Student: The target is a DUF503 domain-containing protein from Actinomycetota, possibly just one domain of it.

Its sequence is: MSSGDGRVHFGVARVDLHLPGVDSLKGKRALLNRAKSALGNELGVSVAEVGEQERWQRAVLGVAVAASSATGVDRVLDRITAVLERDPRVVVLGRADLADTLDADASGLPPLP

The starting design, a 63-residue minibinder, is: SRERFRLEELSEDQAKDAQRQVNRMMEELGLEPVPEDFGSREEVIEAVKRAMAEIAEFLRARR

Computed backbone of the complex, before any changes:
Amino acid sequence: MSSGDGRVHFGVARVDLHLPGVDSLKGKRALLNRAKSALGNELGVSVAEVGEQERWQRAVLGVAVAASSATGVDRVLDRITAVLERDPRVVVLGRADLADTLDADASGLPPLP
Amino acid sequence: SRERFRLEELSEDQAKDAQRQVNRMMEELGLEPVPEDFGSREEVIEAVKRAMAEIAEFLRARR
């Protein structure tokens, strides 16, 4: 209640994927579009493909999260793998998450003495 | 294989990795990437913070 004035709570996850059944670029694209849509619809996050574009059975997704609290960011990040793995064609190989708060400083507040 | 960091906790190598990830996201979104020659760990971390905030704002505006 007393937190969050002018603060930006955000997170980014790098999600390394294995797509073991993919045998074409078209198949990879369709599967990734479906995965991106699931994340957006279920979690309200934004998703970009950020690596492994040269391999049909690998992908790296970047997921961006903003929330009204640090706990809110954590909750969303914690759900990413489960949402993705609802599709058995998607296997999460690993993740690295960053979560932090940008302190906007009390702009408009008087300085302390 | 899964870890969650605050930016202030990153080693220099981890901060550079975060910068590369953020740059890939920015490129895919059509945003200008963060220069990768900042020098100090602290400068890299600040650039990553700014970039993450920019990505979040950009994506929020498109919802």
């Amino acid at each position: 209640m007393s937190s969050g004035d002018g603060r930006v709570h955000f997170g980014v996850a790098r999600v390394d994927l294995h797509l073991p059944g993919v045998d074409s670029l078209k198949g990879k694209r369709a599967l990734l579009n479906r995965a991106k849509s699931a994340l957006g619809n279920e979690l309200g996050v934004s998703v970009a493909e950020v690596g492994e574009q040269e391999r049909w059975q690998r992908a790296v997704l970047g997921v961006a999260v903003a929330a009204s609290s640090a706990t809110g960011v954590d909750r969303v990040l914690d759900r990413i793998t489960a949402v993705l793995e609802r599709d058995p064609r998607v296997v999460v190989l690993g993740r690295a998450d960053l979560a932090d708060t940008l302190d906007a400083d009390a702009s408009g507040l008087p300085p302390l003495p | 294989s899964r870890e969650r960091f605050r930016l202030e906790e990153l080693s220099e190598d981890q901060a550079k990795d975060a910068q590369r990830q953020v740059n890939r996201m920015m490129e895919e979104l059509g945003l200008e990437p963060v220069p990768e020659d900042f020098g100090s760990r602290e400068e890299v971390i600040e650039a990553v913070k700014r970039a993450m905030a920019e990505i979040a704002e950009f994506l929020r505006a498109r919802r």

How does it sit?

Tutor: Its N-terminal loop pairs backbone to backbone with the target strand from Arg95 to Ala99, while binder Arg4 forms salt bridges with target Asp74, Asp78 and Asp97. Two helices lie against the target's sheet. From the first, Met25 rests on target Gly62 and Val63, and Glu28 pairs with target Lys36. From the second, Met52 covers target Phe10, Val12 and Leu98. All structures and mutation effects here are computed predictions, not measurements.

Student: Suppose F5K were present. Would this become a poorer binder?

Tutor: No, a better one is predicted, and it becomes the running best. Either residue at this loop position makes the same backbone hydrogen bonds with target Asp97 and Ala99. Binder Arg6 gains contact with target Asp100, while binder Glu3 loses its backbone bond to Asp97. Lysine may suit the acidic surroundings, but the contacts don't settle why.

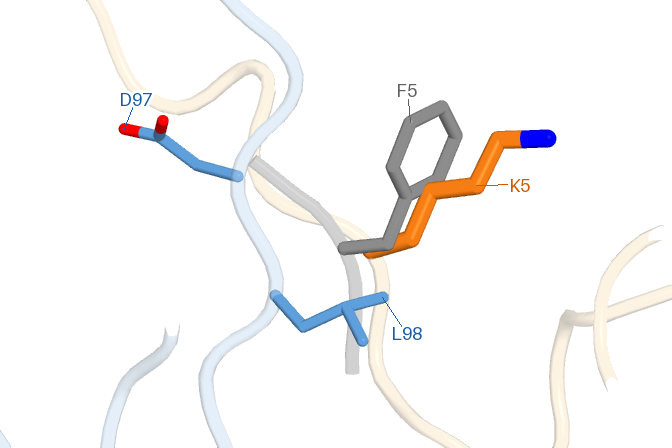
F5K near target Asp97 and Leu98, with the old side chain gray, the new one orange and target residues blue. Throughout, dashed lines are the polar contacts of just the one model drawn; the text goes by what most predictions agree on, which may be fewer bonds.

Student: Is binding better after R4L, or not?

Tutor: It's predicted to be worse. Leucine lies against target Asp97, Leu98 and Ala99 but cannot form arginine's salt bridges. Binder Arg2 reaches target Asp78 instead, apparently without making up the loss.

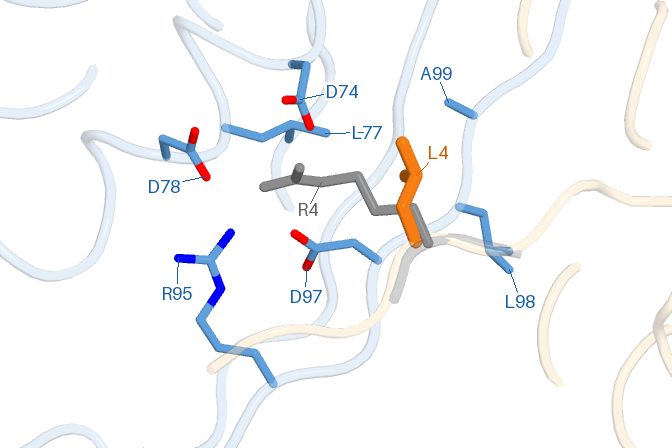
R4L with target Asp74, Leu77, Asp78 and Asp97.

Student: Evaluate R4K: better binder, worse, or equivalent?

Tutor: Worse, by prediction. Lysine keeps the salt bridge to target Asp74 but loses those to Asp78 and Asp97, along with the Leu77 contact. Charge alone seems insufficient: arginine's broad guanidinium group can engage several carboxylates at once.

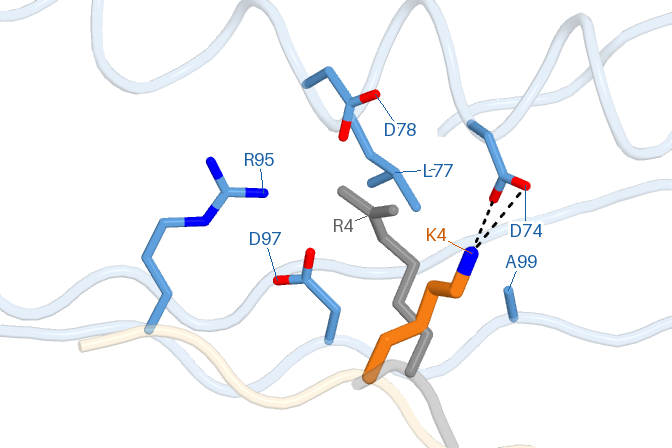
R4K with target Asp74, Asp78 and Asp97.

Student: Does L10W+E28D+K49A weaken or strengthen the association?

Tutor: It greatly weakens the predicted association, and no reliable arrangement emerges. In the running best, Leu10 touches target Leu98, Glu28 pairs with target Lys36, and Lys49 leans on target Leu102. Tryptophan could crowd its site, aspartate fall short, or alanine leave a gap; this variant can't separate those possibilities.

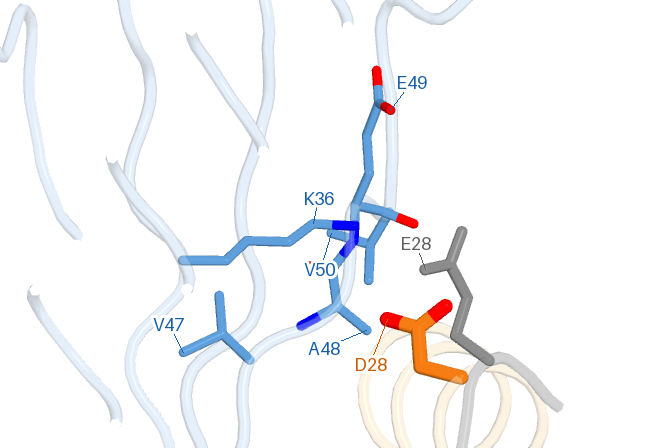
E28D laid onto the earlier design's pose, near target Lys36 and Ala48.

Student: Suppose we had R4K+E8R+L10I. Would binding be poorer?

Tutor: Yes, poorer in the prediction. The binder shifts, and Lys4 touches target Asp97 without any salt bridge. Ile10 retains the contact with target Leu98, and position 8 still only grazes target Asp100. Since R4K is unfavorable alone, it is the likeliest cause.

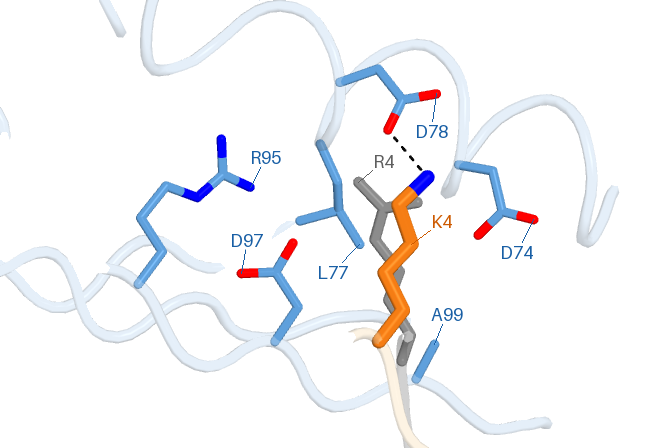
R4K in this variant, with target Asp74, Asp78 and Asp97.

Student: Is binding better after R2Y+R24P+M25I?

Tutor: Better, yes, as modelled, and all three carry forward. Tyr2 settles on target Gly94 and Arg95, where arginine had no lasting contact. In the first helix, Pro24 still touches target Val50 but loses arginine's hydrogen bond to its backbone. Ile25 stays on target Gly62, Val63 and Ala64, giving up Ala48. Removing a positive charge near Arg95 may help, but no single mutation can take the credit.

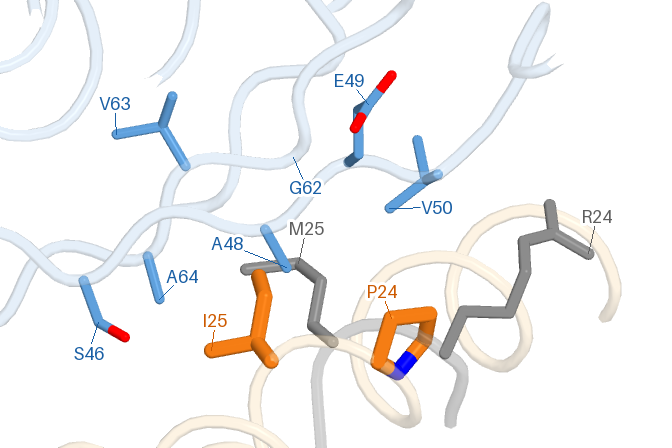
M25I and R24P with target Val50, Gly62, Val63 and Ala64.

Student: How does L59Q rate: better, worse, or equivalent?

Tutor: A better predicted binder, and the new running best. Leucine, in the second helix, only brushed the target. Glutamine hydrogen-bonds to target Ser46 and the backbone of Ala64 and Ala66, and rests against Val65. Its amide can both donate and accept hydrogen bonds, which probably suits these polar groups.

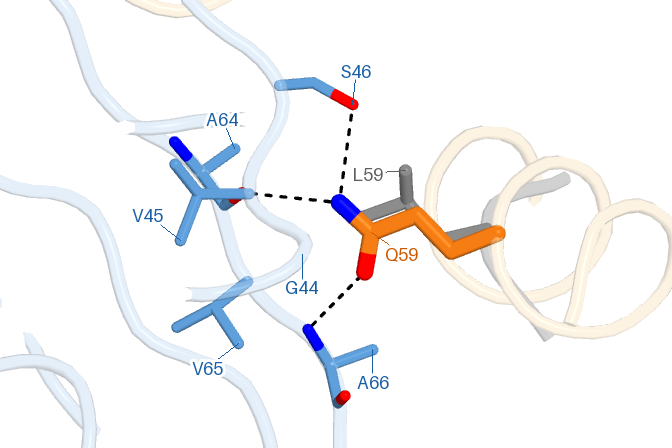
L59Q with target Ser46, Ala64, Val65 and Ala66.

Student: Does L7H+M52F+A53F weaken or strengthen the association?

Tutor: It weakens it sharply in the prediction, leaving no dependable placement. Beforehand, Leu7 and Met52 both contact target Phe10, Met52 also covers Val12 and Ala64, and Ala53 skims target Leu102. Rigid rings may overcrowd this nonpolar patch, though I can't single one out.

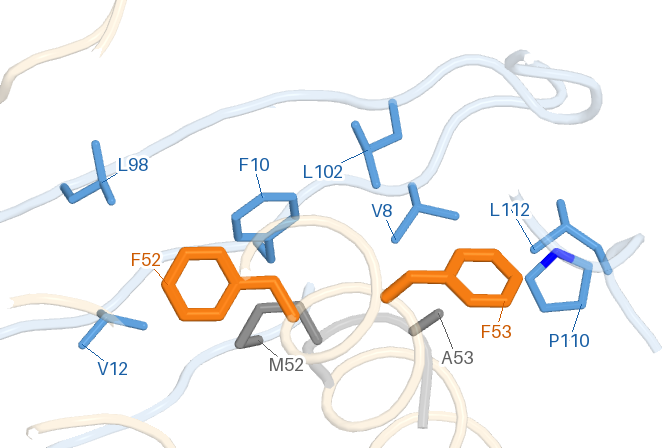
M52F and A53F near target Phe10, Val12 and Leu102.

Student: Suppose L29D were present. Would the binder be poorer?

Tutor: No, it's predicted to be better, and we keep it. Leu29, in the first helix, simply rested against target Ser46, whereas aspartate hydrogen-bonds to it. Binder Leu7 loses contact with target Leu98, but giving the serine a polar partner seems to matter more.

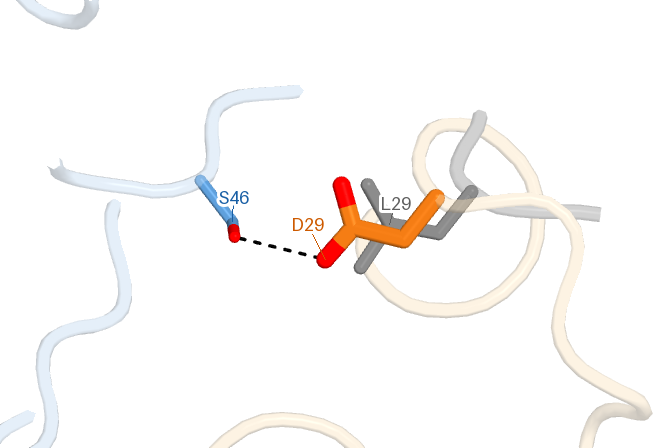
L29D beside target Ser46.

Student: Is binding better after E3V+E8K+D17E, or not?

Tutor: Not better; the prediction is essentially unchanged, so the running best stays. Loop position 3 remains free of the target, and position 8 hardly reaches target Asp100. Glu17 gains a salt bridge to target Arg14, yet the combination brings no net benefit.

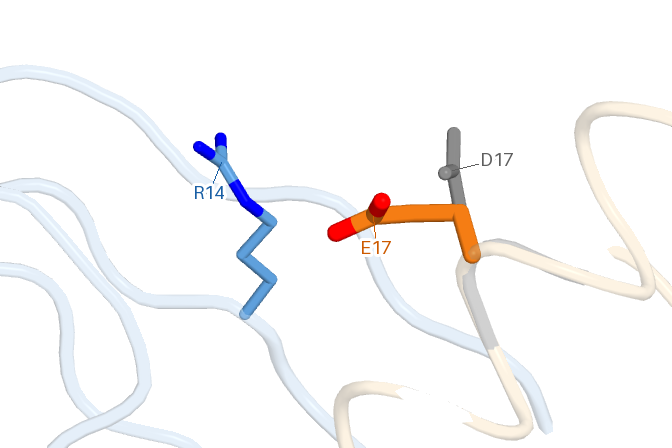
D17E beside target Arg14.

Student: Evaluate S11T+Q21V+E46A: better, worse, or equivalent?

Tutor: About equivalent, as computed, so it isn't kept. Binder positions 11 and 46 make no lasting contact before or after. Valine at 21 leans on target Arg14 as glutamine did, suggesting that this contact doesn't need an amide.

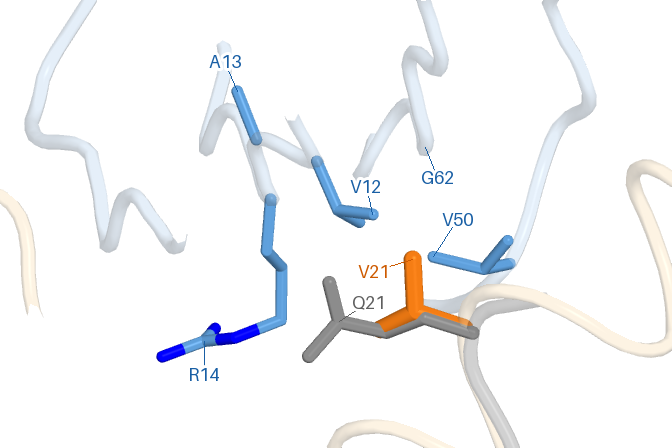
Q21V near target Val12, Ala13 and Arg14.

Student: Does D17E alone weaken or strengthen the association?

Tutor: It does neither appreciably in the prediction, and is set aside. The longer side chain again bridges to target Arg14, which aspartate didn't reliably reach. Perhaps water competes for these charges, leaving little net gain.

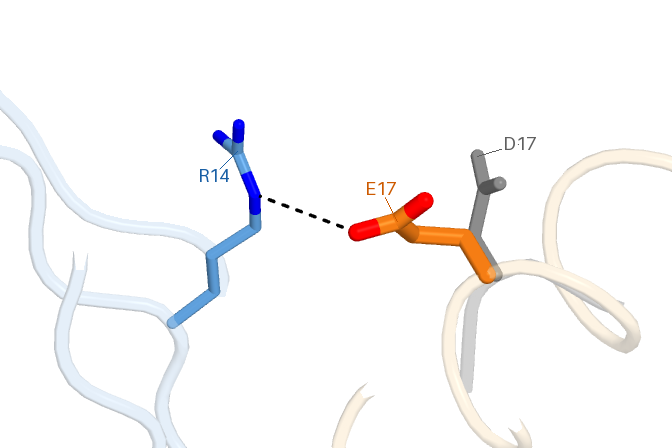
D17E alone, with target Arg14.

Student: Suppose K49M+M52E+A53S were present. Would binding be poorer?

Tutor: Yes, far poorer by prediction, with no trustworthy pose. In the running best, Lys49 and, faintly, Ala53 touch target Leu102, while Met52 covers target Phe10, Val12 and Ala64. Burying glutamate's charge on that patch would probably be costly, though the other mutations may contribute.

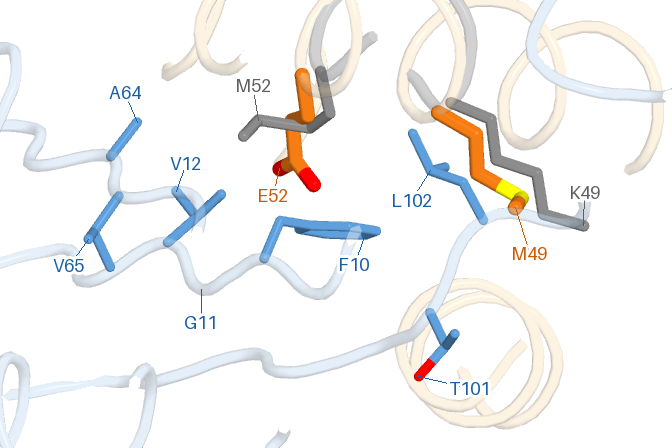
M52E and K49M laid onto the earlier design's pose, near target Phe10, Val12 and Leu102.

Student: Is binding better after S11T+V22I+R50E?

Tutor: No, predicted binding is about the same, and we don't keep it. Isoleucine at 22 sits on target Val12 as valine did, so the extra carbon appears tolerated. Binder positions 11 and 50 stay clear of the target.

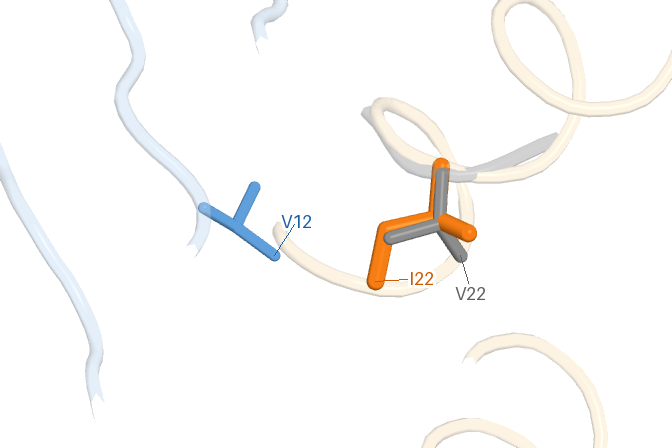
V22I beside target Val12.

Student: And Q14E: better, worse, or equivalent?

Tutor: Equivalent in the prediction, so the running best stands. Neither residue at this position in the first helix holds a target contact, which probably explains why the added charge matters so little.

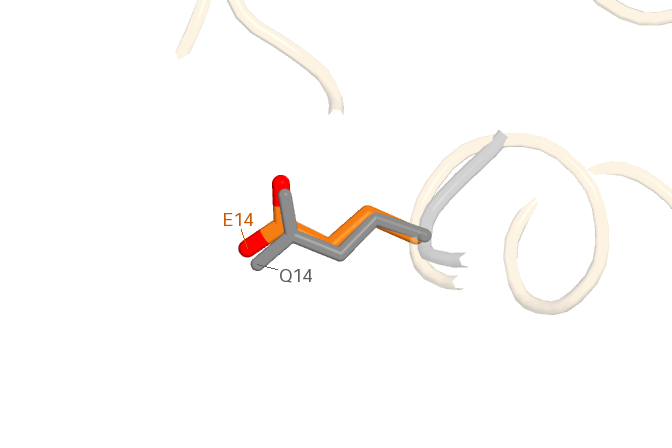
Q14E, with no target residue close enough to draw.

Student: Does R6K+A53I+R60L weaken or strengthen the association?

Tutor: It weakens the modelled association. Lys6 keeps arginine's contact with target Asp100, Ile53 presses more fully on target Leu102 than alanine did, and Leu60 brushes target Met1, where arginine had no contact. Binder Val22 loses touch with target Val12. Extra bulk at 53 might nudge the helices, but the contacts give no clear explanation.

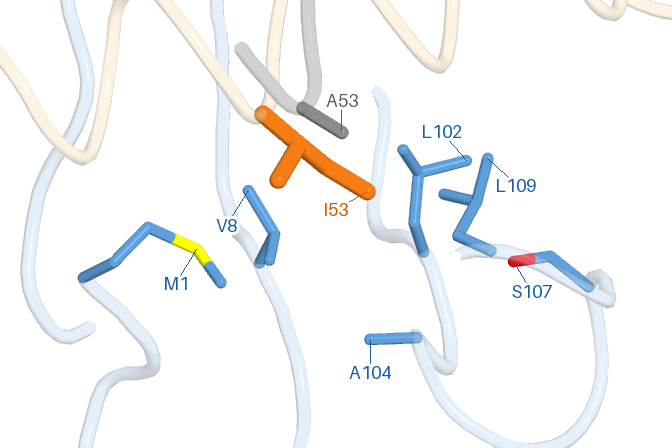
A53I near target Val8, Leu102 and Leu109.

Student: Which design comes out best overall?

Tutor: The one carrying R2Y+F5K+R24P+M25I+L29D+L59Q. It is predicted to bind far better than the start, with a confidently modelled interface.

Its sequence is: SYERKRLEELSEDQAKDAQRQVNPIMEEDGLEPVPEDFGSREEVIEAVKRAMAEIAEFQRARR

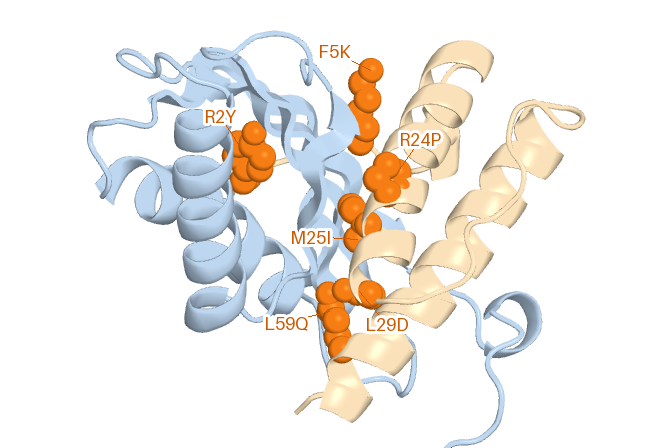
The final complex, with the target pale blue, the binder pale orange and side chains that differ from the start as orange spheres.

Student: So what does this target want from a binder?

Tutor: The predictions favor a loop paired with the target strand at Asp97 and Ala99, with lysine preferred to phenylalanine at binder position 5. They favor arginine at 4, facing target Asp74, Asp78 and Asp97; leucine and even lysine do worse. Around target Ser46 they favor hydrogen-bonding side chains over leucine, namely Asp29 and Gln59.

Elsewhere, the favored design has nonpolar, nonaromatic side chains on the target's sheet: Leu7 and Met52 on Phe10, Leu10 on Leu98, Val22 on Val12, and Ile25 across Gly62 to Ala64. Binder Glu28 pairs with target Lys36, and binder Lys49 rests on target Leu102. Variants that put rings or a charge at positions 7, 10 or 52 fare far worse, so those look best avoided, although each came with other mutations. Little is predicted to come from changing residues away from the interface or adding a salt bridge to target Arg14.